# Designing a minibinder for a ketosteroid isomerase homolog

The target is a ketosteroid isomerase homolog from Flavobacteriaceae.

Target sequence: MKKLVVYLFIGVLLSNCDVKVTQQNDIDDIKKALNQSAENWSRGDIEGFMDVYWKSEKLQFIGKKGITYGWNATLNNYKKKYATPDQMGTLIFKVLSTDFLAKNLYSLTGEYYLKRNSGDLNGIFTLIFKKIEGKWVIVSDHTQ

Starting binder: SSESLEELKETYRNYRRDFFEQMQRLLEEEEAEEESGDNSEEAQEEREQRRAMMEAIMRNYQINMQLLQERMEAAQ

Backbone model:
């Protein structure tokens, strides 16, 4: 009886460690994808920046004027808004929080900082990440 | 970077409209899947993923509306 209770307790502890390691690995992979995206942007590569986004017509990007559906439409909006290297500047992300939602599904809240000679920008974004075909991609982006 | 109160109010209306559209699309997908009668493990996993997505969209909407409301109050 007492040995069984101890073994059940140890089993719960080991199971919780495995869950925490798996989630931390997911979070690390998500942060790596975000950092690569910011690096691509900072070297003037908007298409490379967009690699972290879901290449689908179902991608959701929510801005002040409303929602944009689709990877291509979102890319085109970025190209219009940031037409020159000076307008693109240097992009840095700061992750504020990450939350496990379900298998292969996380939310992330962060801050972006865009350093430009024409004037710095910053804001808050909320992202939904999904693992699709082995890759972590943004399926929904709401940026303030 | 100075937004007028009227611009912020328009953003607020856009966020609310878009949130309801996002939720409506997901609810329609769930209804269609339920009508299909597919009870496979794959269908149940997709259903769980869709419901988690709805919760995530709702959380993100709440966060962004709170931030926007704070900006609107500061502009008054």
């Amino acid at each position: 009886m007492k040995k069984l209770v101890v073994y059940l307790f140890i089993g719960v502890l080991l199971s919780n460690c495995d869950v925490k390691v798996t989630q931390q690995n997911d979070i690390d992979d998500i942060k790596k994808a975000l950092n690569q995206s910011a690096e691509n942007w900072s070297r003037g590569d908007i298409e490379g920046f967009m690699d972290v986004y879901w290449k689908s017509e179902k991608l959701q990007f929510i801005g002040k004027k409303g929602i944009t559906y689709g990877w291509n439409a979102t890319l085109n909006n970025y190209k219009k808004k940031y037409a020159t290297p000076d307008q693109m500047g240097t992009l840095i992300f700061k992750v504020l929080s990450t939350d496990f939602l379900a298998k292969n599904l996380y939310s992330l809240t962060g801050e972006y900082y865009l350093k430009r000679n024409s004037g710095d920008l910053n804001g808050i974004f909320t992202l939904i990440f999904k693992k699709i075909e082995g890759k972590w991609v943004i399926v929904s982006d709401h940026t303030q | 970077s100075s937004e007028s109160l009227e611009e912020l109010k328009e953003t607020y209306r856009n966020y609310r409209r878009d949130f309801f559209e996002q939720m409506q699309r997901l609810l329609e997908e769930e209804e269609a899947e339920e009508e299909s009668g597919d009870n496979s493990e794959e269908a149940q996993e997709e259903r769980e993923q869709r419901r988690a997505m709805m919760e995530a969209i709702m959380r993100n909407y709440q966060i962004n509306m709170q931030l926007l409301q704070e900006r609107m109050e500061a502009a008054q």

All structures here are computed, so every effect on binding is a prediction rather than a measurement.

## Design 1: N64→L

Binder N64, on helix 2, hydrogen-bonds to target T126, H142 and Q144. What happens with leucine there?

Prediction: The design binds more weakly and is dropped. Leucine still touches H142, but its nonpolar side chain cannot make those hydrogen bonds, a likely cost.

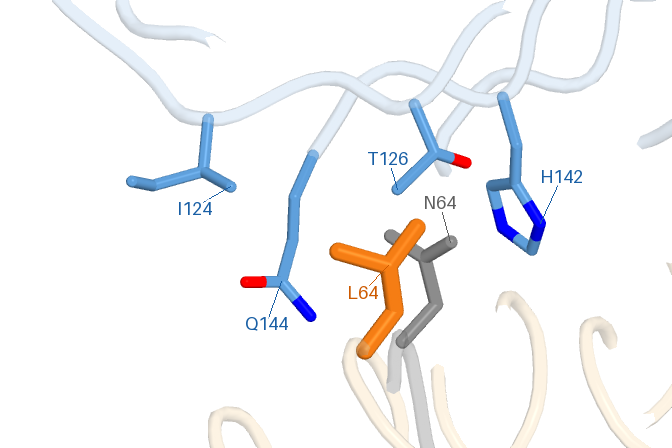
N64→L near target T126, H142 and Q144, with the old side chain gray, the new one orange and target residues blue. Only one of the repeated predictions is pictured each time, with dashes for its possible hydrogen bonds; the text follows the consensus of the predictions, so the two can differ.

## Design 2: E3→R/D18→K/N64→Q

Binder E3 forms a salt bridge with target K64, D18 contacts target G66 and I67, and N64 bonds to target T126, H142 and Q144. How do two charge reversals and a longer amide fare?

Prediction: This is a far poorer binder, with no reliable docking position. Repulsion between R3 and K64 may contribute, but no edit is isolated.

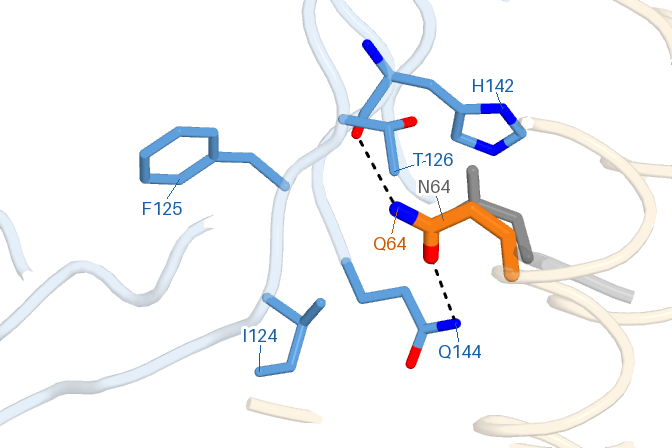
N64→Q near target T126, H142 and Q144.

## Design 3: N60→H

Binder N60, on helix 2, rests against target T126. What does histidine do here?

Prediction: It stabilizes the complex, making this design the current lead. H60 hydrogen-bonds to target S107 and contacts T126, L127 and I128, so its ring probably covers the strands more fully.

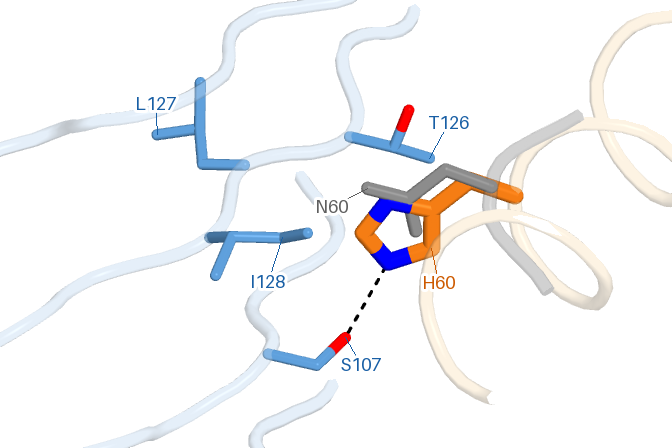
N60→H near target S107, T126, L127 and I128.

## Design 4: A52→L

Binder A52 sits against target L101. How does a larger side chain fare?

Prediction: Binding is weaker than in the current lead. Leucine only grazes target L101, A102 and L105, and binder E45 loses its salt bridge to target K103. The bulk may shift helix 2.

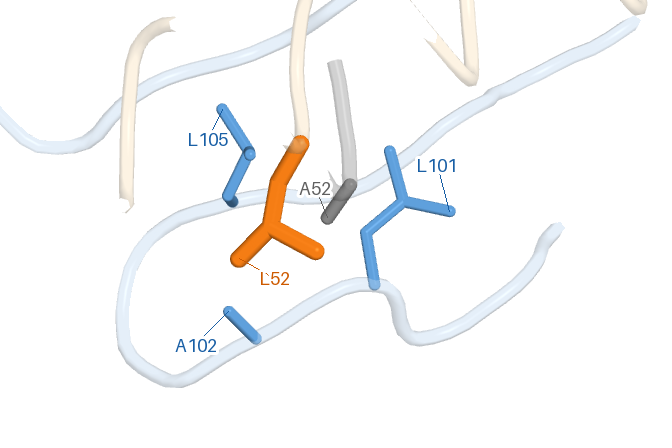
A52→L near target L101, A102 and L105.

## Design 5: M53→L

Binder M53 lies against target I128. What follows from a branched replacement?

Prediction: The edit destabilizes the complex and is discarded. Leucine also touches I128, so the contacts leave the decline unexplained.

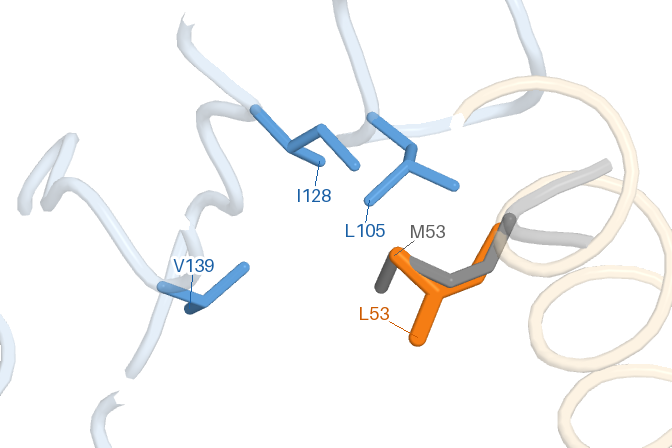
M53→L near target L105, I128 and V139.

## Design 6: R17→H/A56→V/L67→I

Binder R17 brushes target K65 and G66, A56 contacts target L101 and I128, and L67 meets target I124 and Q144. What do these edits do together?

Prediction: The design binds much more weakly. V56 keeps its partners, but H17 has no lasting contact and binder I67 loses Q144. Binder H60 also leaves target L127 and I128, suggesting disturbed packing.

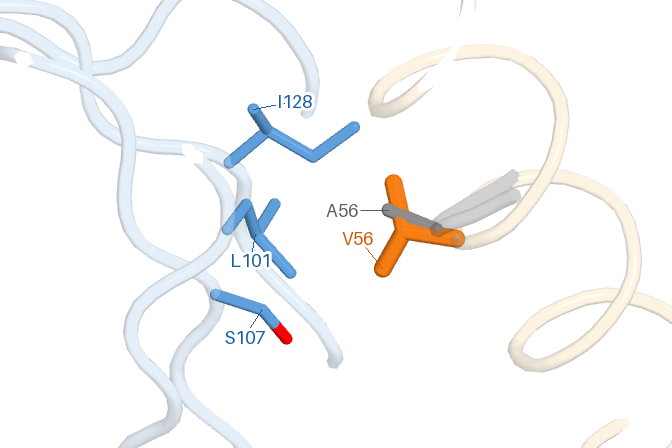
A56→V near target L101, S107 and I128.

## Design 7: M53→A

Binder M53 reaches target I128 with a long, flexible side chain. What if it is shortened?

Prediction: A poorer binder results. Alanine scarcely reaches target L105 and I128, and although binder I57 now meets I128, it apparently cannot replace methionine.

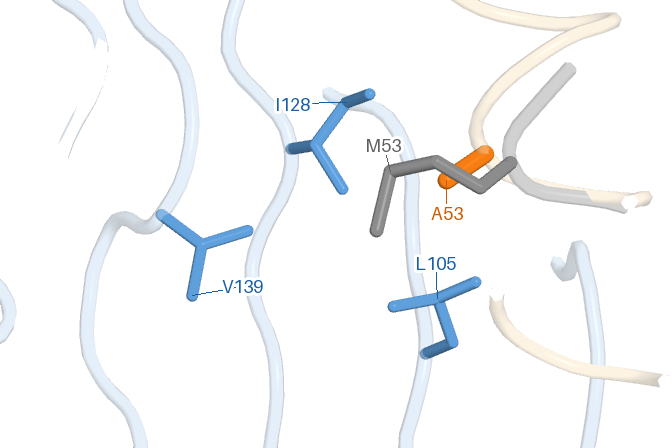
M53→A near target L105, I128 and V139.

## Design 8: N64→D

In the current lead, binder N64 hydrogen-bonds to target T126 and Q144 and touches H142. How does a similarly shaped acid compare?

Prediction: It strongly destabilizes the complex. D64 bonds to H142 and Q144 but loses T126, and binder Y15 loses its bond to Q144. Aspartate lacks the amide's hydrogen-bond donor, which may upset this network.

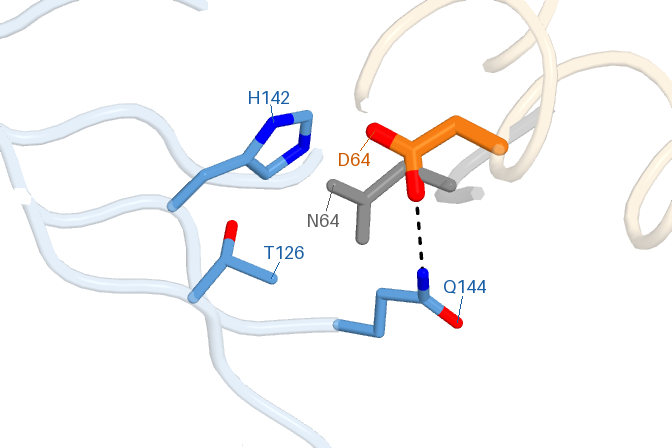
N64→D near target T126, H142 and Q144.

## Design 9: E3→I/Y15→I/Q49→E

Binder E3 pairs with target K64, Y15 contacts target H142 and Q144, and Q49 bonds to the backbone of target K103. What happens when all three change?

Prediction: Binding is far weaker, and the binder's placement is uncertain. Each edit removes a group used in a polar contact, so any could contribute.

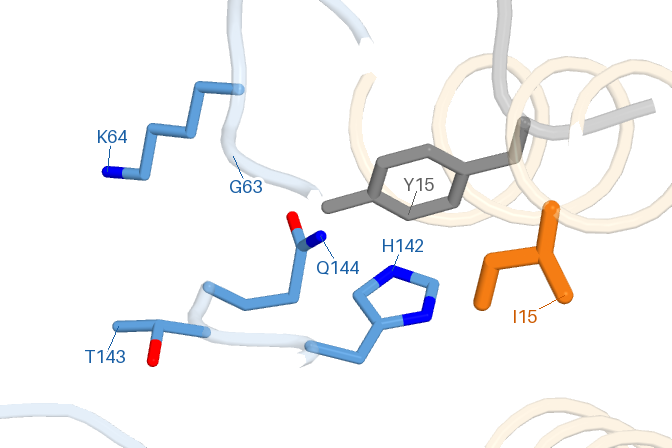
Y15→I near target K64, H142 and Q144.

## Design 10: Y15→E/N64→E/L67→D

Binder Y15, N64 and L67 all touch target Q144, with Y15 and N64 also meeting H142. How do three acids fare there?

Prediction: Binding is about unchanged, and the current lead stays. E15 bonds to H142 and E64 to Q144, while D67 makes no steady contact. New contacts from helix 1 to target I62, I67 and S140 may offset the losses.

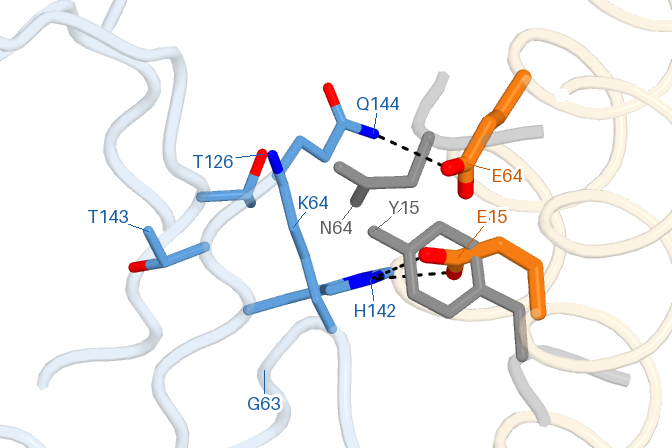
N64→E and Y15→E near target T126, H142 and Q144.

## Design 11: H60→T

Binder H60 bonds to target S107 and lies across T126, L127 and I128. What does the smaller threonine do?

Prediction: It makes little difference and is not adopted. T60 contacts target T126 and H142 instead, suggesting that the bond to S107 is dispensable.

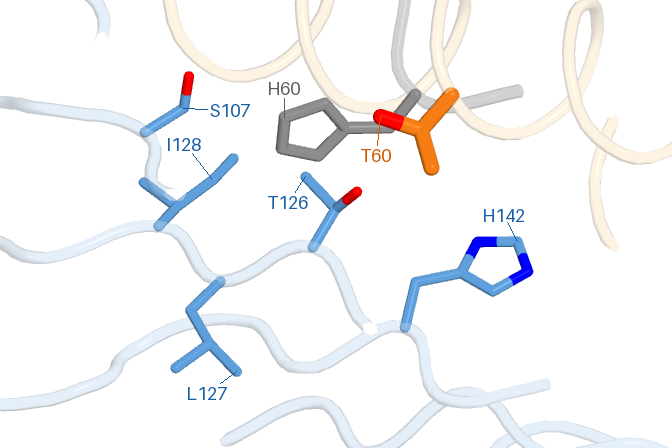
H60→T near target S107, T126, I128 and H142.

## Design 12: M53→K

Binder M53 contacts target I128. How does a long, charged side chain compare?

Prediction: The design binds more weakly. Lysine only skims target L105 and I128, and its charge probably suits this hydrophobic patch poorly.

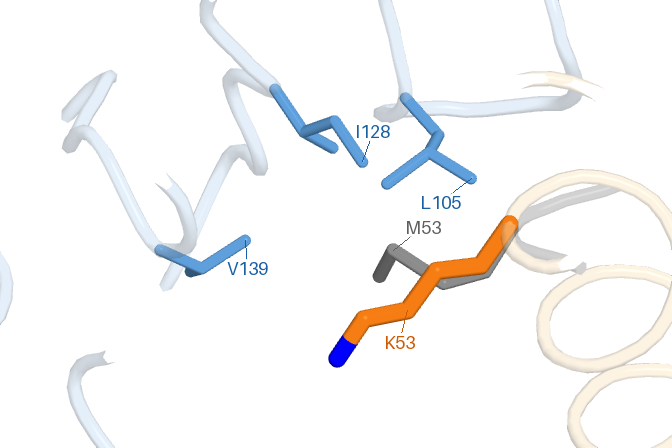
M53→K near target L105, I128 and V139.

## Design 13: Y15→F/R17→D

Binder Y15 lies against target H142 and hydrogen-bonds to Q144, while R17 grazes target K65 and G66. What follows from removing a hydroxyl and reversing a charge?

Prediction: The pair greatly destabilizes the complex. F15 keeps its packing without the hydrogen bond, and D17 holds no contact. Binder R71 also approaches target K64, so repulsion may contribute.

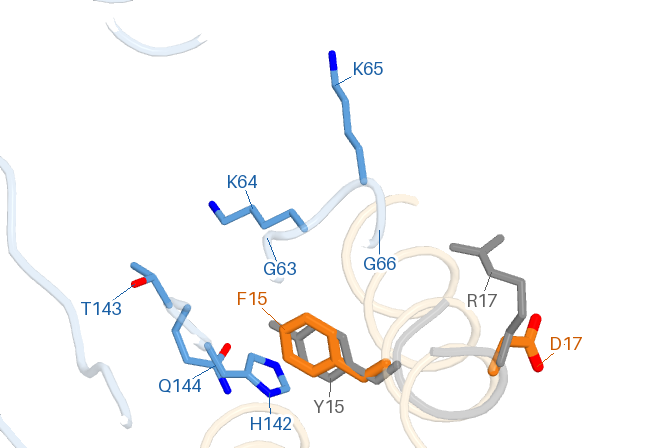
Y15→F and R17→D near target K65, G66, H142 and Q144.

## Design 14: E3→Y/H60→T/R71→E

Binder E3 pairs with target K64, H60 spans target S107 and T126 to I128, and R71 bonds to target Q144. How does this combination fare?

Prediction: It is a much poorer binder. Y3 touches K64 without a salt bridge, and E71 loses Q144. Since H60→T alone changes little, the other edits or their interplay are probably responsible.

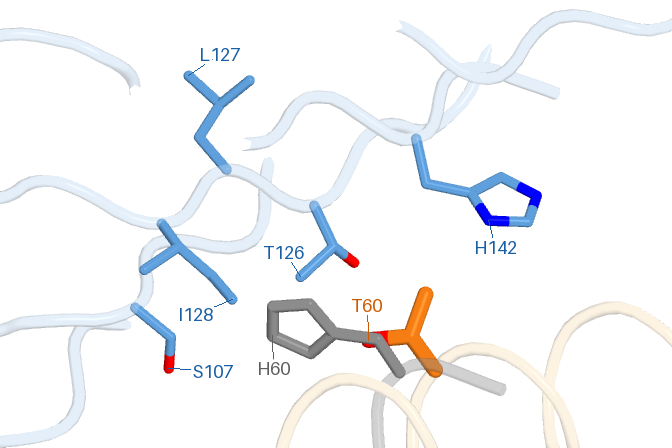
H60→T near target S107, T126, I128 and H142.

## Design 15: Q49→D/N64→Y

Binder Q49 bonds to the backbone of target K103, and N64 to target T126 and Q144. What happens with an acid and an aromatic ring in their places?

Prediction: The design binds far more weakly, with no trustworthy pose. Lost hydrogen bonds or crowding by tyrosine are possible causes.

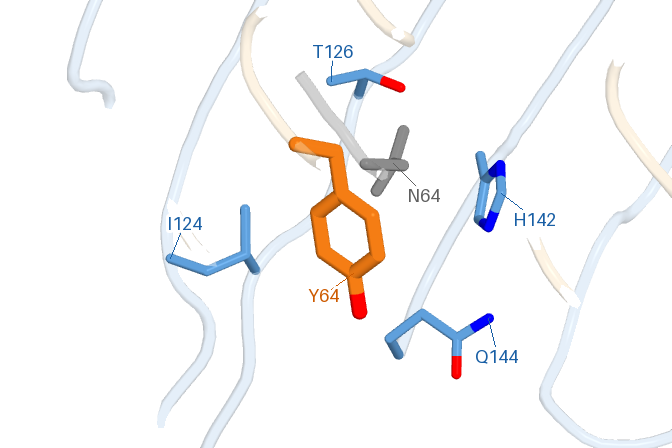
N64→Y near target T126, H142 and Q144.

## Design 16: T11→I/A56→F

Binder T11 touches target K64, and A56 sits against target L101 and I128. What do two larger hydrophobic residues do?

Prediction: The design binds more tightly and becomes the current lead. I11 stays on K64, while F56 spreads over target L101, S107, T126 and I128. That coverage plausibly helps, though neither edit is tested alone.

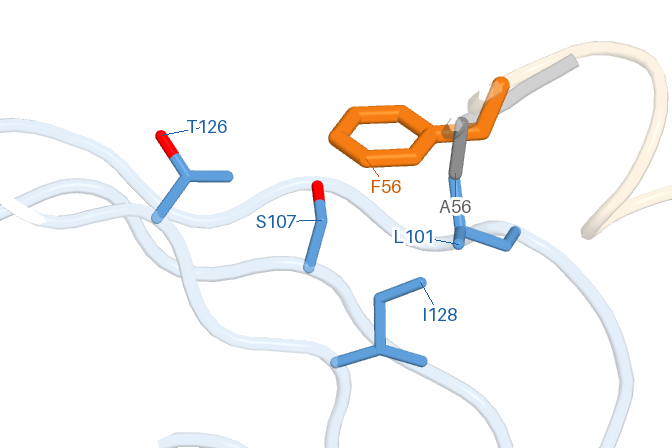
A56→F near target L101, S107, T126 and I128.

## Design 17: D18→A/E21→D/M65→Q

Binder D18 contacts target G66 and I67, E21 hydrogen-bonds to target Y69, and M65 has no steady partner. What is their replacement's effect?

Prediction: Together the edits stabilize the complex, and all are carried forward. A18 nestles against target I62 and I67, D21 touches Y69 without the bond, and Q65 stays uninvolved. Removing charge beside two isoleucines may explain the gain.

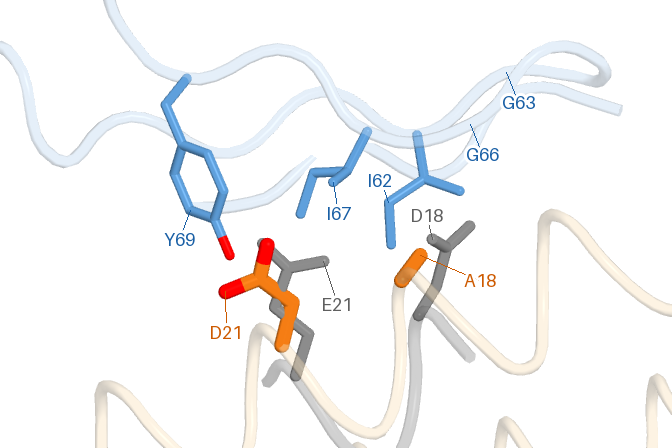
D18→A and E21→D near target I62, G66, I67 and Y69.

## Design 18: M53→G/H60→S/N64→Q

In the current lead, binder M53 contacts target I128, H60 touches target T126 and bonds to H142, and N64 bonds to target Q144. How do these helix 2 edits fare?

Prediction: Binding is much weaker. G53 only brushes target L105, S60 has no stable contact, and Q64 switches to H142. Lost packing across the strands is a likely cause.

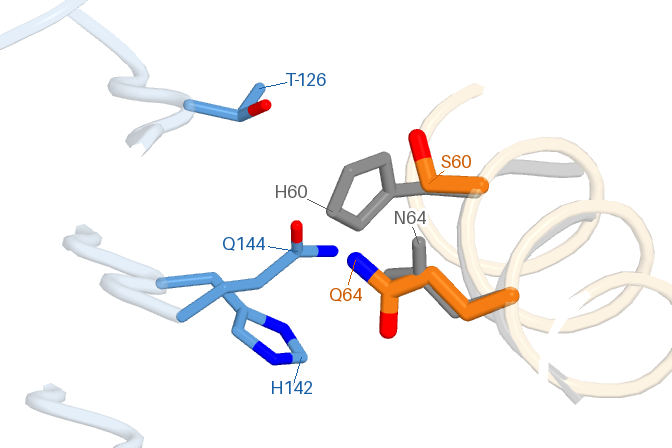
N64→Q and H60→S near target T126, H142 and Q144.

## What this target wants

Design 17, carrying T11→I/D18→A/E21→D/A56→F/N60→H/M65→Q, is the best overall. It is a far better predicted binder than the start, with a confidently modelled interface.

Final binder: SSESLEELKEIYRNYRRAFFDQMQRLLEEEEAEEESGDNSEEAQEEREQRRAMMEFIMRHYQINQQLLQERMEAAQ

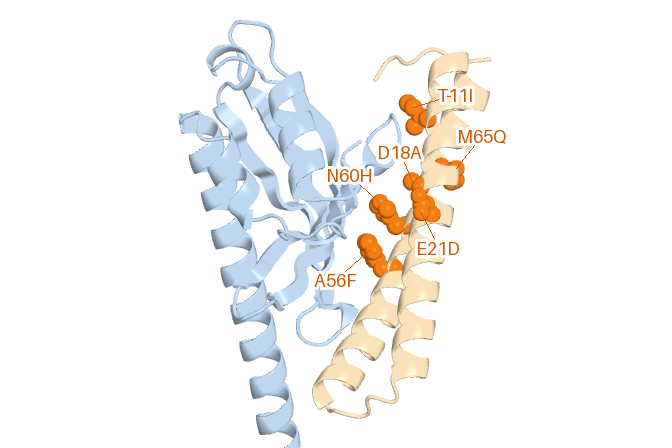
The final complex, with the target pale blue, the binder pale orange and side chains that differ from the start as orange spheres.

On binder helix 2, the predictions favor nonpolar coverage of target L101 and I128: small A52, flexible M53, aromatic F56 and neighboring I57. Histidine at binder position 60 suits target T126 and H142, though threonine does about as well in an earlier lead. N64 supplies a compact amide for target Q144, and binder E45, E46 and Q49 make polar contacts around target K103, N104 and K130.

On helix 1, the favored design places I11 against target K64, Y15 against H142 and small, uncharged A18 against I62 and I67. Binder E3 pairs with target K64. Support for these choices comes from combined edits, so it is less certain.

The predictions argue against leucine at binder position 52, leucine, alanine or lysine at 53, and leucine or aspartate at 64. Removing several polar contacts at once usually fares poorly too, although design 10 suggests that new contacts can compensate.